User: The target is the bacterial Rho-binding antiterminator.

Target sequence: MNATYQSYRPINCEFHDLLEDLATARRLTRVAYLDDAGTMRRGDGVITDVYARQGEEFLSMDSGETIRLDRLVEVHGQTLASFGNADGCAL

Starting minibinder: NNQHNHLNLQNAKVLMKTFQKVEKDIDSLSLSQVQEAKSIAQTRLKRTERFLKEAPDRKYREKKQRSVIFLKEFLKKLKKAEKEKAAAAQ

Every structure and every effect on binding here is a computer prediction, not a measurement.

Say whether E54I raises binding.

Expert: It doesn't; it lowers predicted binding. The mutation replaces an acidic side chain in the binder's third helix with a branched hydrophobic one. Neither version is placed reliably on the target, so contacts cannot explain the loss. The starting design remains the incumbent.

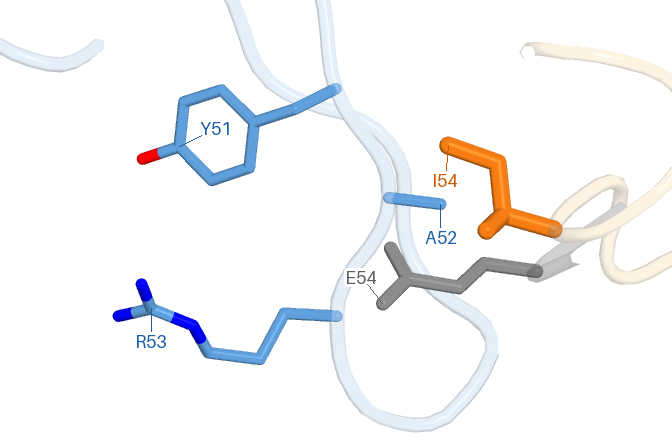
E54I near target Tyr51, Ala52 and Arg53, with the old side chain gray, the new one orange and target residues blue. Dashes in these pictures mark polar contacts in a single prediction; a bond that most other predictions lack is treated as absent in the text.

User: Should F51A be considered a gain-of-binding variant?

Expert: No, it is predicted to lose binding. Binder Phe51, in the third helix, gives up its aromatic ring for a methyl group. Less hydrophobic surface could matter, but the docking is too uncertain to tell.

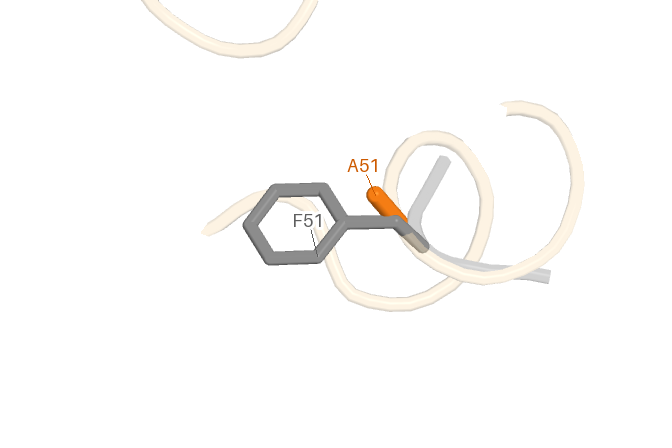
F51A, with the old binder laid onto the new pose and no target residue near enough to draw.

User: Does binding survive A12L/K63G/K64I intact?

Expert: No, it weakens in the prediction. The binder gains a leucine in a loop and loses two positive charges from its fourth helix, where glycine may also loosen the fold. With no dependable pose, and all three changed together, none can be singled out.

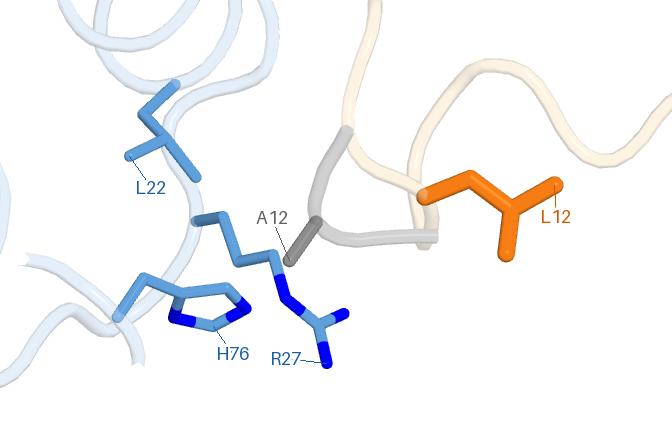
A12L with target Leu22, Arg27 and His76.

User: Does R50M favour binding or disfavour it?

Expert: Disfavours it, as modelled. Methionine keeps a long, flexible side chain in the binder's third helix but drops the charge. Where either residue meets the target is unresolved.

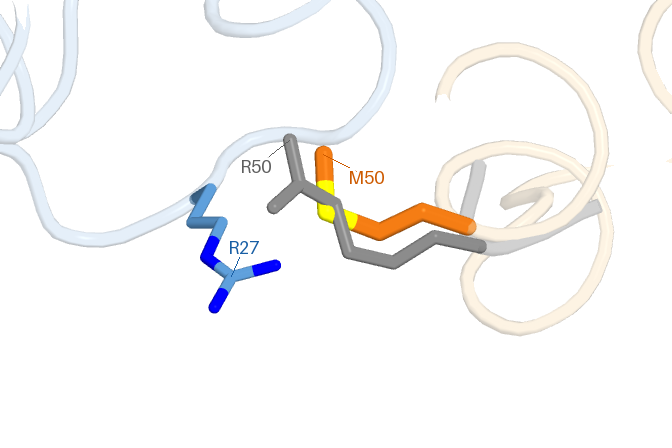
R50M near target Arg27, with the old binder overlaid on the new pose.

User: Say whether R50N raises binding.

Expert: It doesn't; computed binding falls. A short polar amide loses to binder Arg50, as methionine does. Both remove a positive charge, a possible common cause, though there are no trustworthy contacts to confirm it.

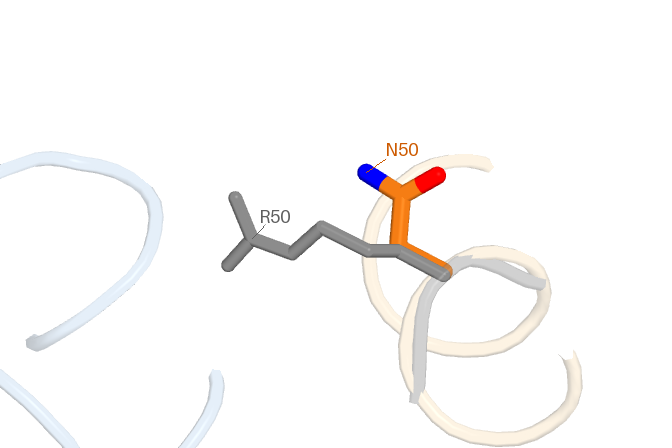
R50N, with the old binder superimposed on the new pose and no target residue in drawing range.

User: Should Q20F be considered a gain-of-binding variant?

Expert: No, it is expected to lose binding. A polar side chain in the binder's second helix becomes a bulky ring, and the binder still finds no definite seat on the target.

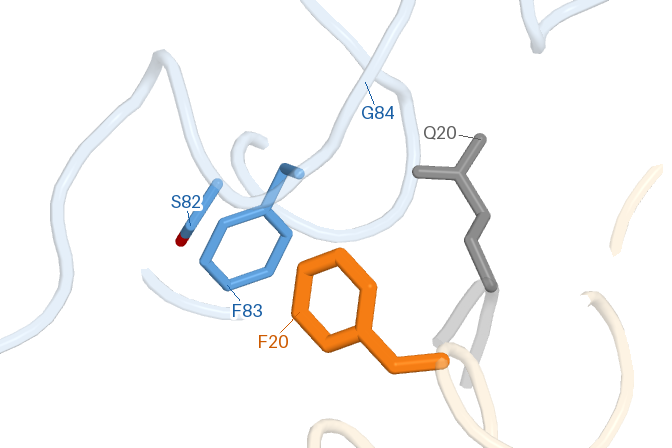
Q20F near target Ser82, Phe83 and Gly84, with the old binder laid onto the new pose.

User: Does binding survive L7Q/I40L/R44Q intact?

Expert: No, predicted binding weakens. The binder's first helix loses a hydrophobic residue, while its third has one reshaped and loses a positive charge. The complex stays ill-defined, and this mutant cannot separate the three effects.

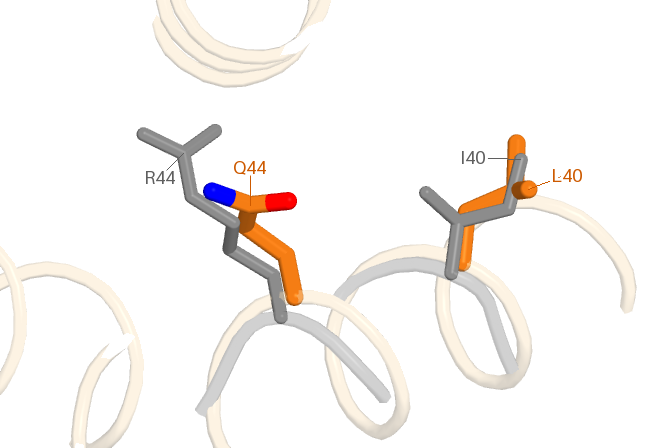
R44Q and I40L, with the old binder overlaid on the new pose and no target residue close enough to show.

User: Does F51D favour binding or disfavour it?

Expert: Disfavours it, by the prediction. Aspartate puts a small, charged group in place of binder Phe51. Since alanine also loses here, the ring itself may be useful, although the placement remains doubtful.

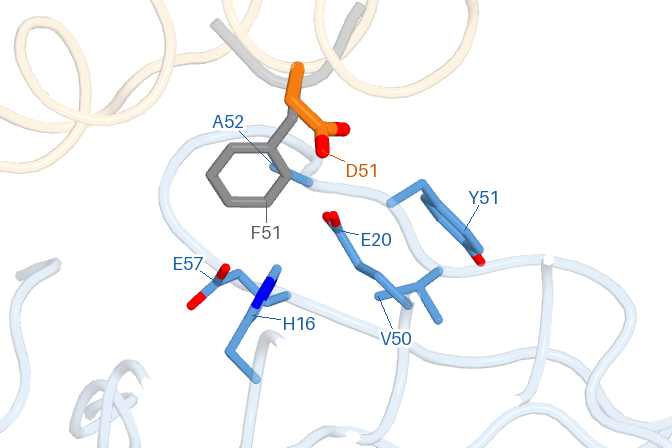
F51D with target His16, Glu20, Ala52 and Glu57 among the residues drawn.

User: Say whether N11Y/R50K/K64T raises binding.

Expert: It doesn't; it lowers modelled binding. The binder gains a ring in its first helix, swaps one basic residue for another in its third and loses a charge in its fourth. No reliable pose shows which is responsible.

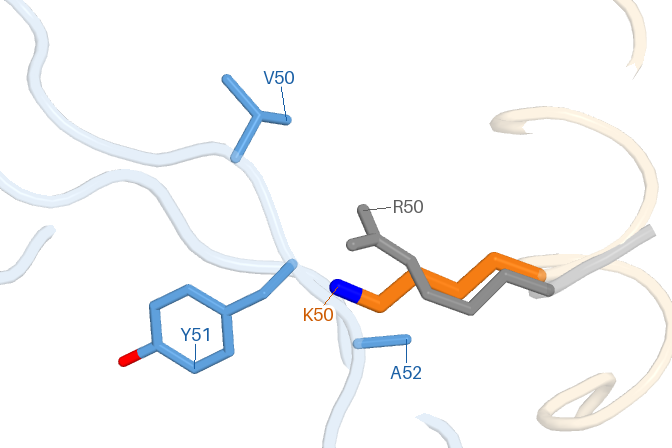
R50K near target Val50, Tyr51 and Ala52, with the old binder superimposed on the new pose.

User: Should L15P be considered a gain-of-binding variant?

Expert: No, it loses predicted binding. Proline lacks the backbone amide hydrogen and could disturb the binder's second helix, but that is general chemistry, as the docking is unsettled. The starting design is still the incumbent.

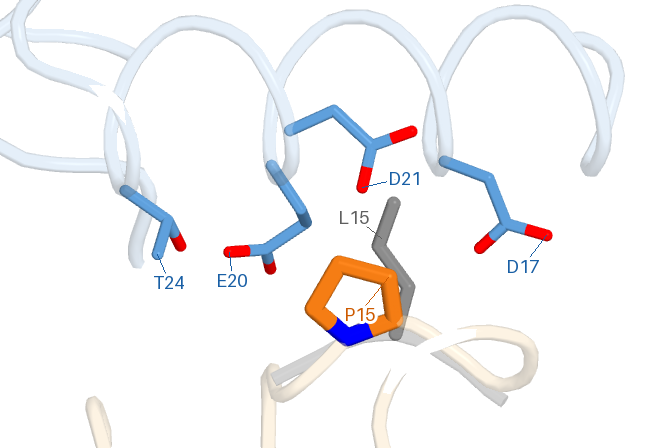
L15P near target Asp17, Glu20, Asp21 and Thr24, with the old binder laid onto the new pose.

User: Does binding survive I40L intact?

Expert: Yes, and it is predicted to improve greatly. The binder now takes a well-defined position, with Leu40 of its third helix resting against Thr24 on a target helix. Leucine is the same size as isoleucine but branches farther from the backbone and suits helices better, so it may steady the helix or fit this surface more comfortably.

The same mutation is part of the losing L7Q/I40L/R44Q, which suggests that L7Q, R44Q or both cancel its benefit. The I40L mutant becomes the incumbent.

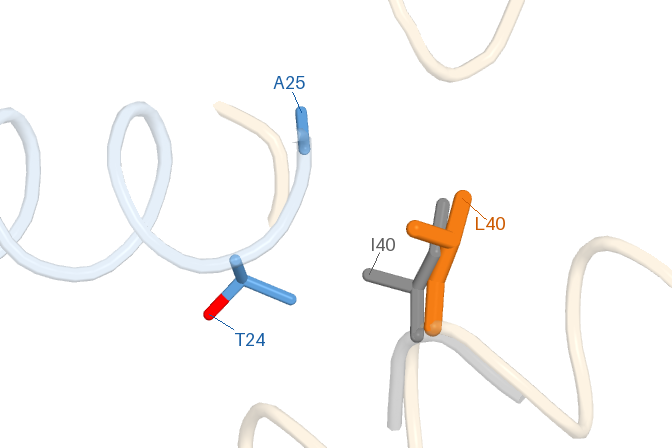
I40L with target Thr24 and Ala25.

User: Does V14N favour binding or disfavour it?

Expert: Favours it, as computed. Binder position 14 lies in a loop, and both valine and asparagine only graze target Asp21, so the contacts do not explain the gain. A polar amide may suit the loop's shape or its acidic neighbour better. The incumbent now carries V14N/I40L.

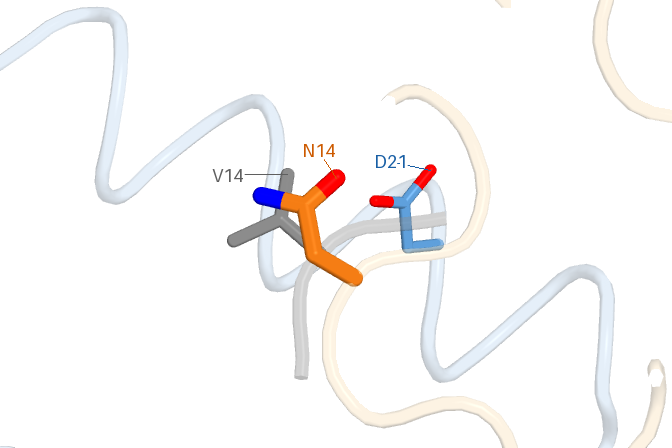
V14N beside target Asp21.

User: Say whether Y60H raises binding.

Expert: It doesn't; it lowers predicted binding sharply. Tyr60, in the binder's fourth helix, lies against target Cys13 and Cys89 and hydrogen-bonds to target Glu57. Histidine keeps Cys13 and meets target Pro10, but gives up Cys89 and the hydrogen bond, perhaps because it lacks the reach of tyrosine's hydroxyl.

Elsewhere, binder Thr48 loses its hydrogen bond to target Glu20, and binder Arg50 and Glu54 lose theirs to the backbone of target Val50 and Ala52. New packing by binder Pro56 and Lys59 apparently does not compensate.

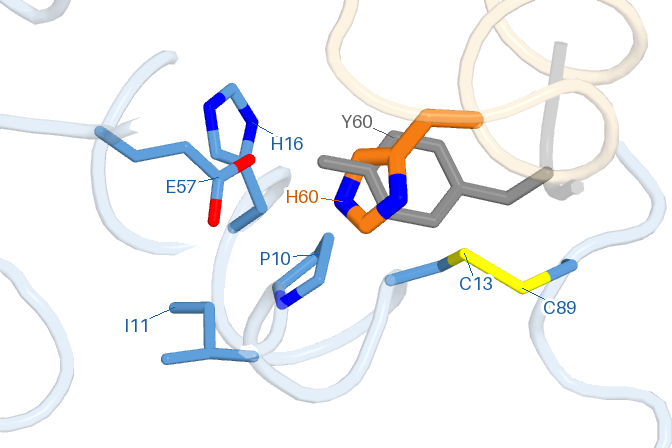
Y60H with target Pro10, Ile11, Cys13, His16, Glu57 and Cys89.

User: Should N11G/Y60A/K64Y be considered a gain-of-binding variant?

Expert: No, it loses a great deal of modelled binding. Binder Asn11 has a backbone hydrogen bond with target Arg27, which glycine merely brushes. Binder Ala60 keeps none of tyrosine's contacts. Binder Tyr64 still engages target His16 and adds a hydrogen bond to Glu57, but forfeits lysine's salt bridges to target Asp17 and Glu20.

The binder shifts, bringing its Phe51 against target Val50 and its Lys63 against target Leu91, while its Thr48, Arg50 and Glu54 lose hydrogen bonds. The missing ring at 60 and charge at 64 are plausible causes, though neither is isolated here.

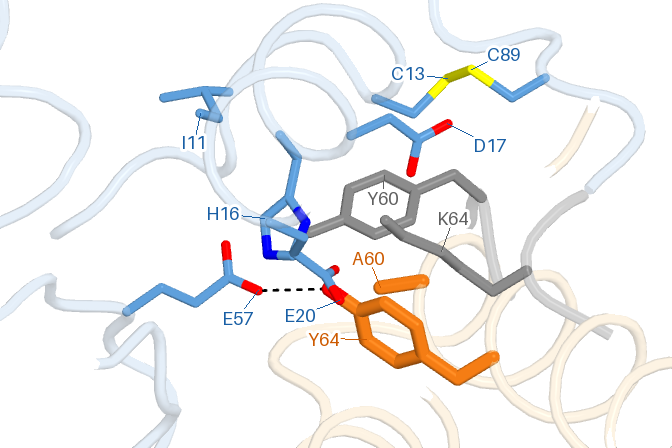
K64Y and Y60A with target residues including Cys13, His16, Asp17, Glu20 and Glu57.

User: Does binding survive R44K intact?

Expert: No, it is predicted to weaken severely. Arg44, in the binder's third helix, forms salt bridges with target Asp17, Glu20 and Asp21 and lies along Glu20, Asp21 and Thr24. Lysine retains the bridges to Glu20 and Asp21 but loses Asp17 and the packing. Binder Arg47 and Thr48 also lose hydrogen bonds, and binder Lys64 no longer presses on target His16.

Charge alone seems insufficient: arginine's broad, flat guanidinium group can probably span this acidic cluster as lysine's single amine cannot.

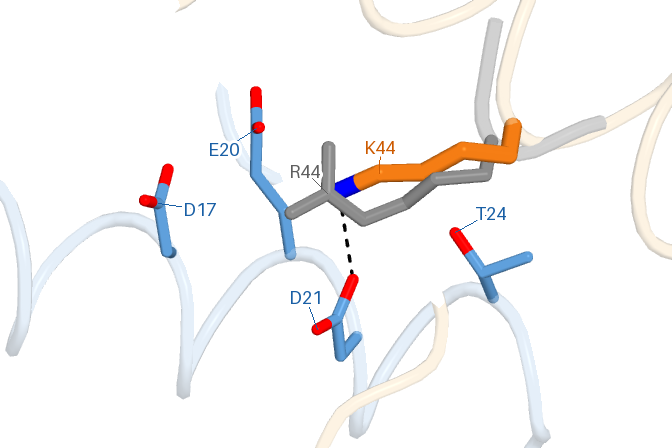
R44K with target Asp17, Glu20, Asp21 and Thr24.

User: Does R47L/E54Q/R58S favour binding or disfavour it?

Expert: Favours it, in the prediction. In the binder's third helix, Arg47 touches target Ala23, hydrogen-bonds to its backbone and to Thr24, and pairs with target Asp49. Leucine trades all this for packing against target Glu20. Binder Gln54 keeps glutamate's packing and backbone hydrogen bond at target Ala52. In the following binder loop, Arg58 contacts target Pro10, Gly55 and Glu57, whereas serine only skims Glu57.

Binder Tyr60 gains a hydrogen bond to the backbone of target Ile11, and binder Arg50 loses its own to target Val50. So many lost polar contacts make the gain hard to explain. Leucine's packing or the removal of a negative charge near an acidic target may help, but no single mutation can be credited. All three join the incumbent.

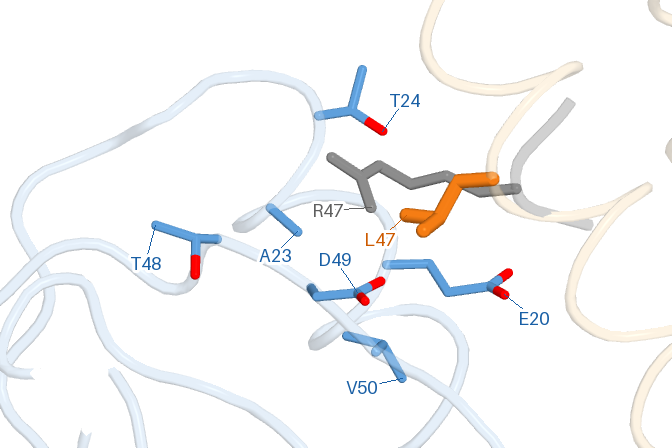
R47L with target Glu20, Ala23, Thr24, Thr48, Asp49 and Val50.

User: Say whether R44S raises binding.

Expert: It doesn't; computed binding drops steeply. Serine loses all of binder Arg44's salt bridges to target Asp17, Glu20 and Asp21 and scarcely reaches Thr24. As with lysine, the hydrogen bond from binder Thr48 to target Glu20 goes, as does the packing of binder Lys64 against target His16. Both mutants suggest that arginine also holds neighbouring contacts in place.

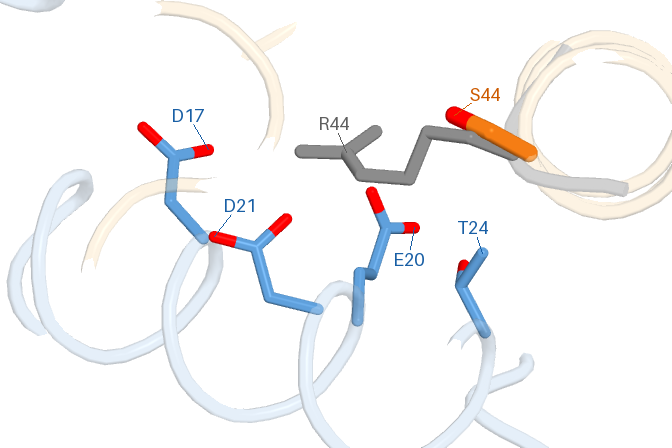
R44S with target Asp17, Glu20, Asp21 and Thr24.

User: Should R50K be considered a gain-of-binding variant?

Expert: No, predicted binding is about neutral. Arginine and lysine at binder position 50 both form a salt bridge with Asp49 on a target strand. Positive charge seems to be enough here, consistent with the losses for uncharged methionine and asparagine in the starting design. The incumbent keeps Arg50.

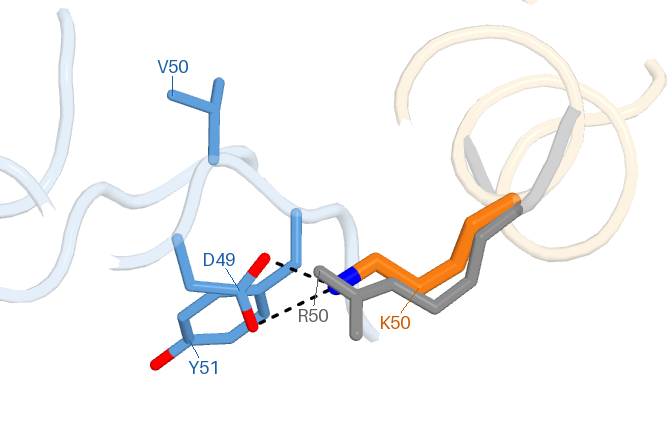
R50K with target Asp49, Val50 and Tyr51.

User: Which design comes out best, and what does this target want from a binder?

Expert: The best is V14N/I40L/R47L/E54Q/R58S, which has a confidently modelled interface and is predicted to bind far better than the start.

Its sequence: NNQHNHLNLQNAKNLMKTFQKVEKDIDSLSLSQVQEAKSLAQTRLKLTERFLKQAPDSKYREKKQRSVIFLKEFLKKLKKAEKEKAAAAQ

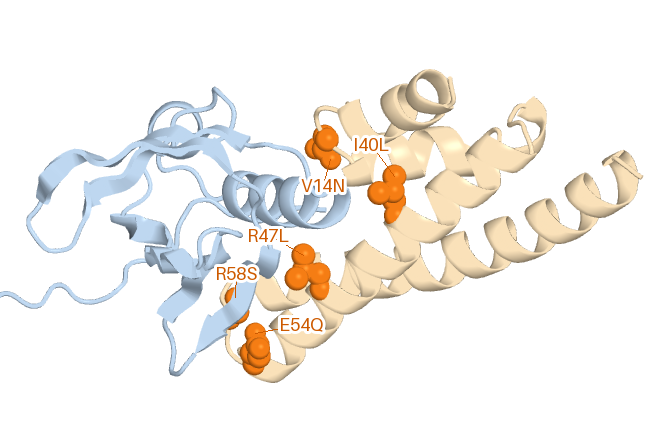
The whole final complex, with the target pale blue, the binder pale orange and side chains that differ from the start as orange spheres.

The predictions favour positive charge facing the target's acidic helix at Asp17, Glu20 and Asp21. Binder position 44 wants arginine, supported by salt bridges from binder Lys63 and Lys64. At binder position 50, opposite target Asp49, either arginine or lysine serves.

They also favour aromatic rings around target His16 and Glu57. Binder Phe51 lies against both and against target Ala52, while binder Tyr60 extends to target Ile11, Cys13 and Cys89 and supplies hydrogen bonds. Against target Thr24, leucine is preferred to isoleucine at binder position 40, alongside binder Leu15 and Thr43. Asparagine is preferred to valine at binder position 14, while the binder's Leu47, Gln54 and Ser58 are supported only as a set.

The changes to avoid in the binder, by these predictions, are shrinking or removing the rings at 51 and 60, neutralising position 50, and replacing Arg44, even with a lysine that keeps its charge.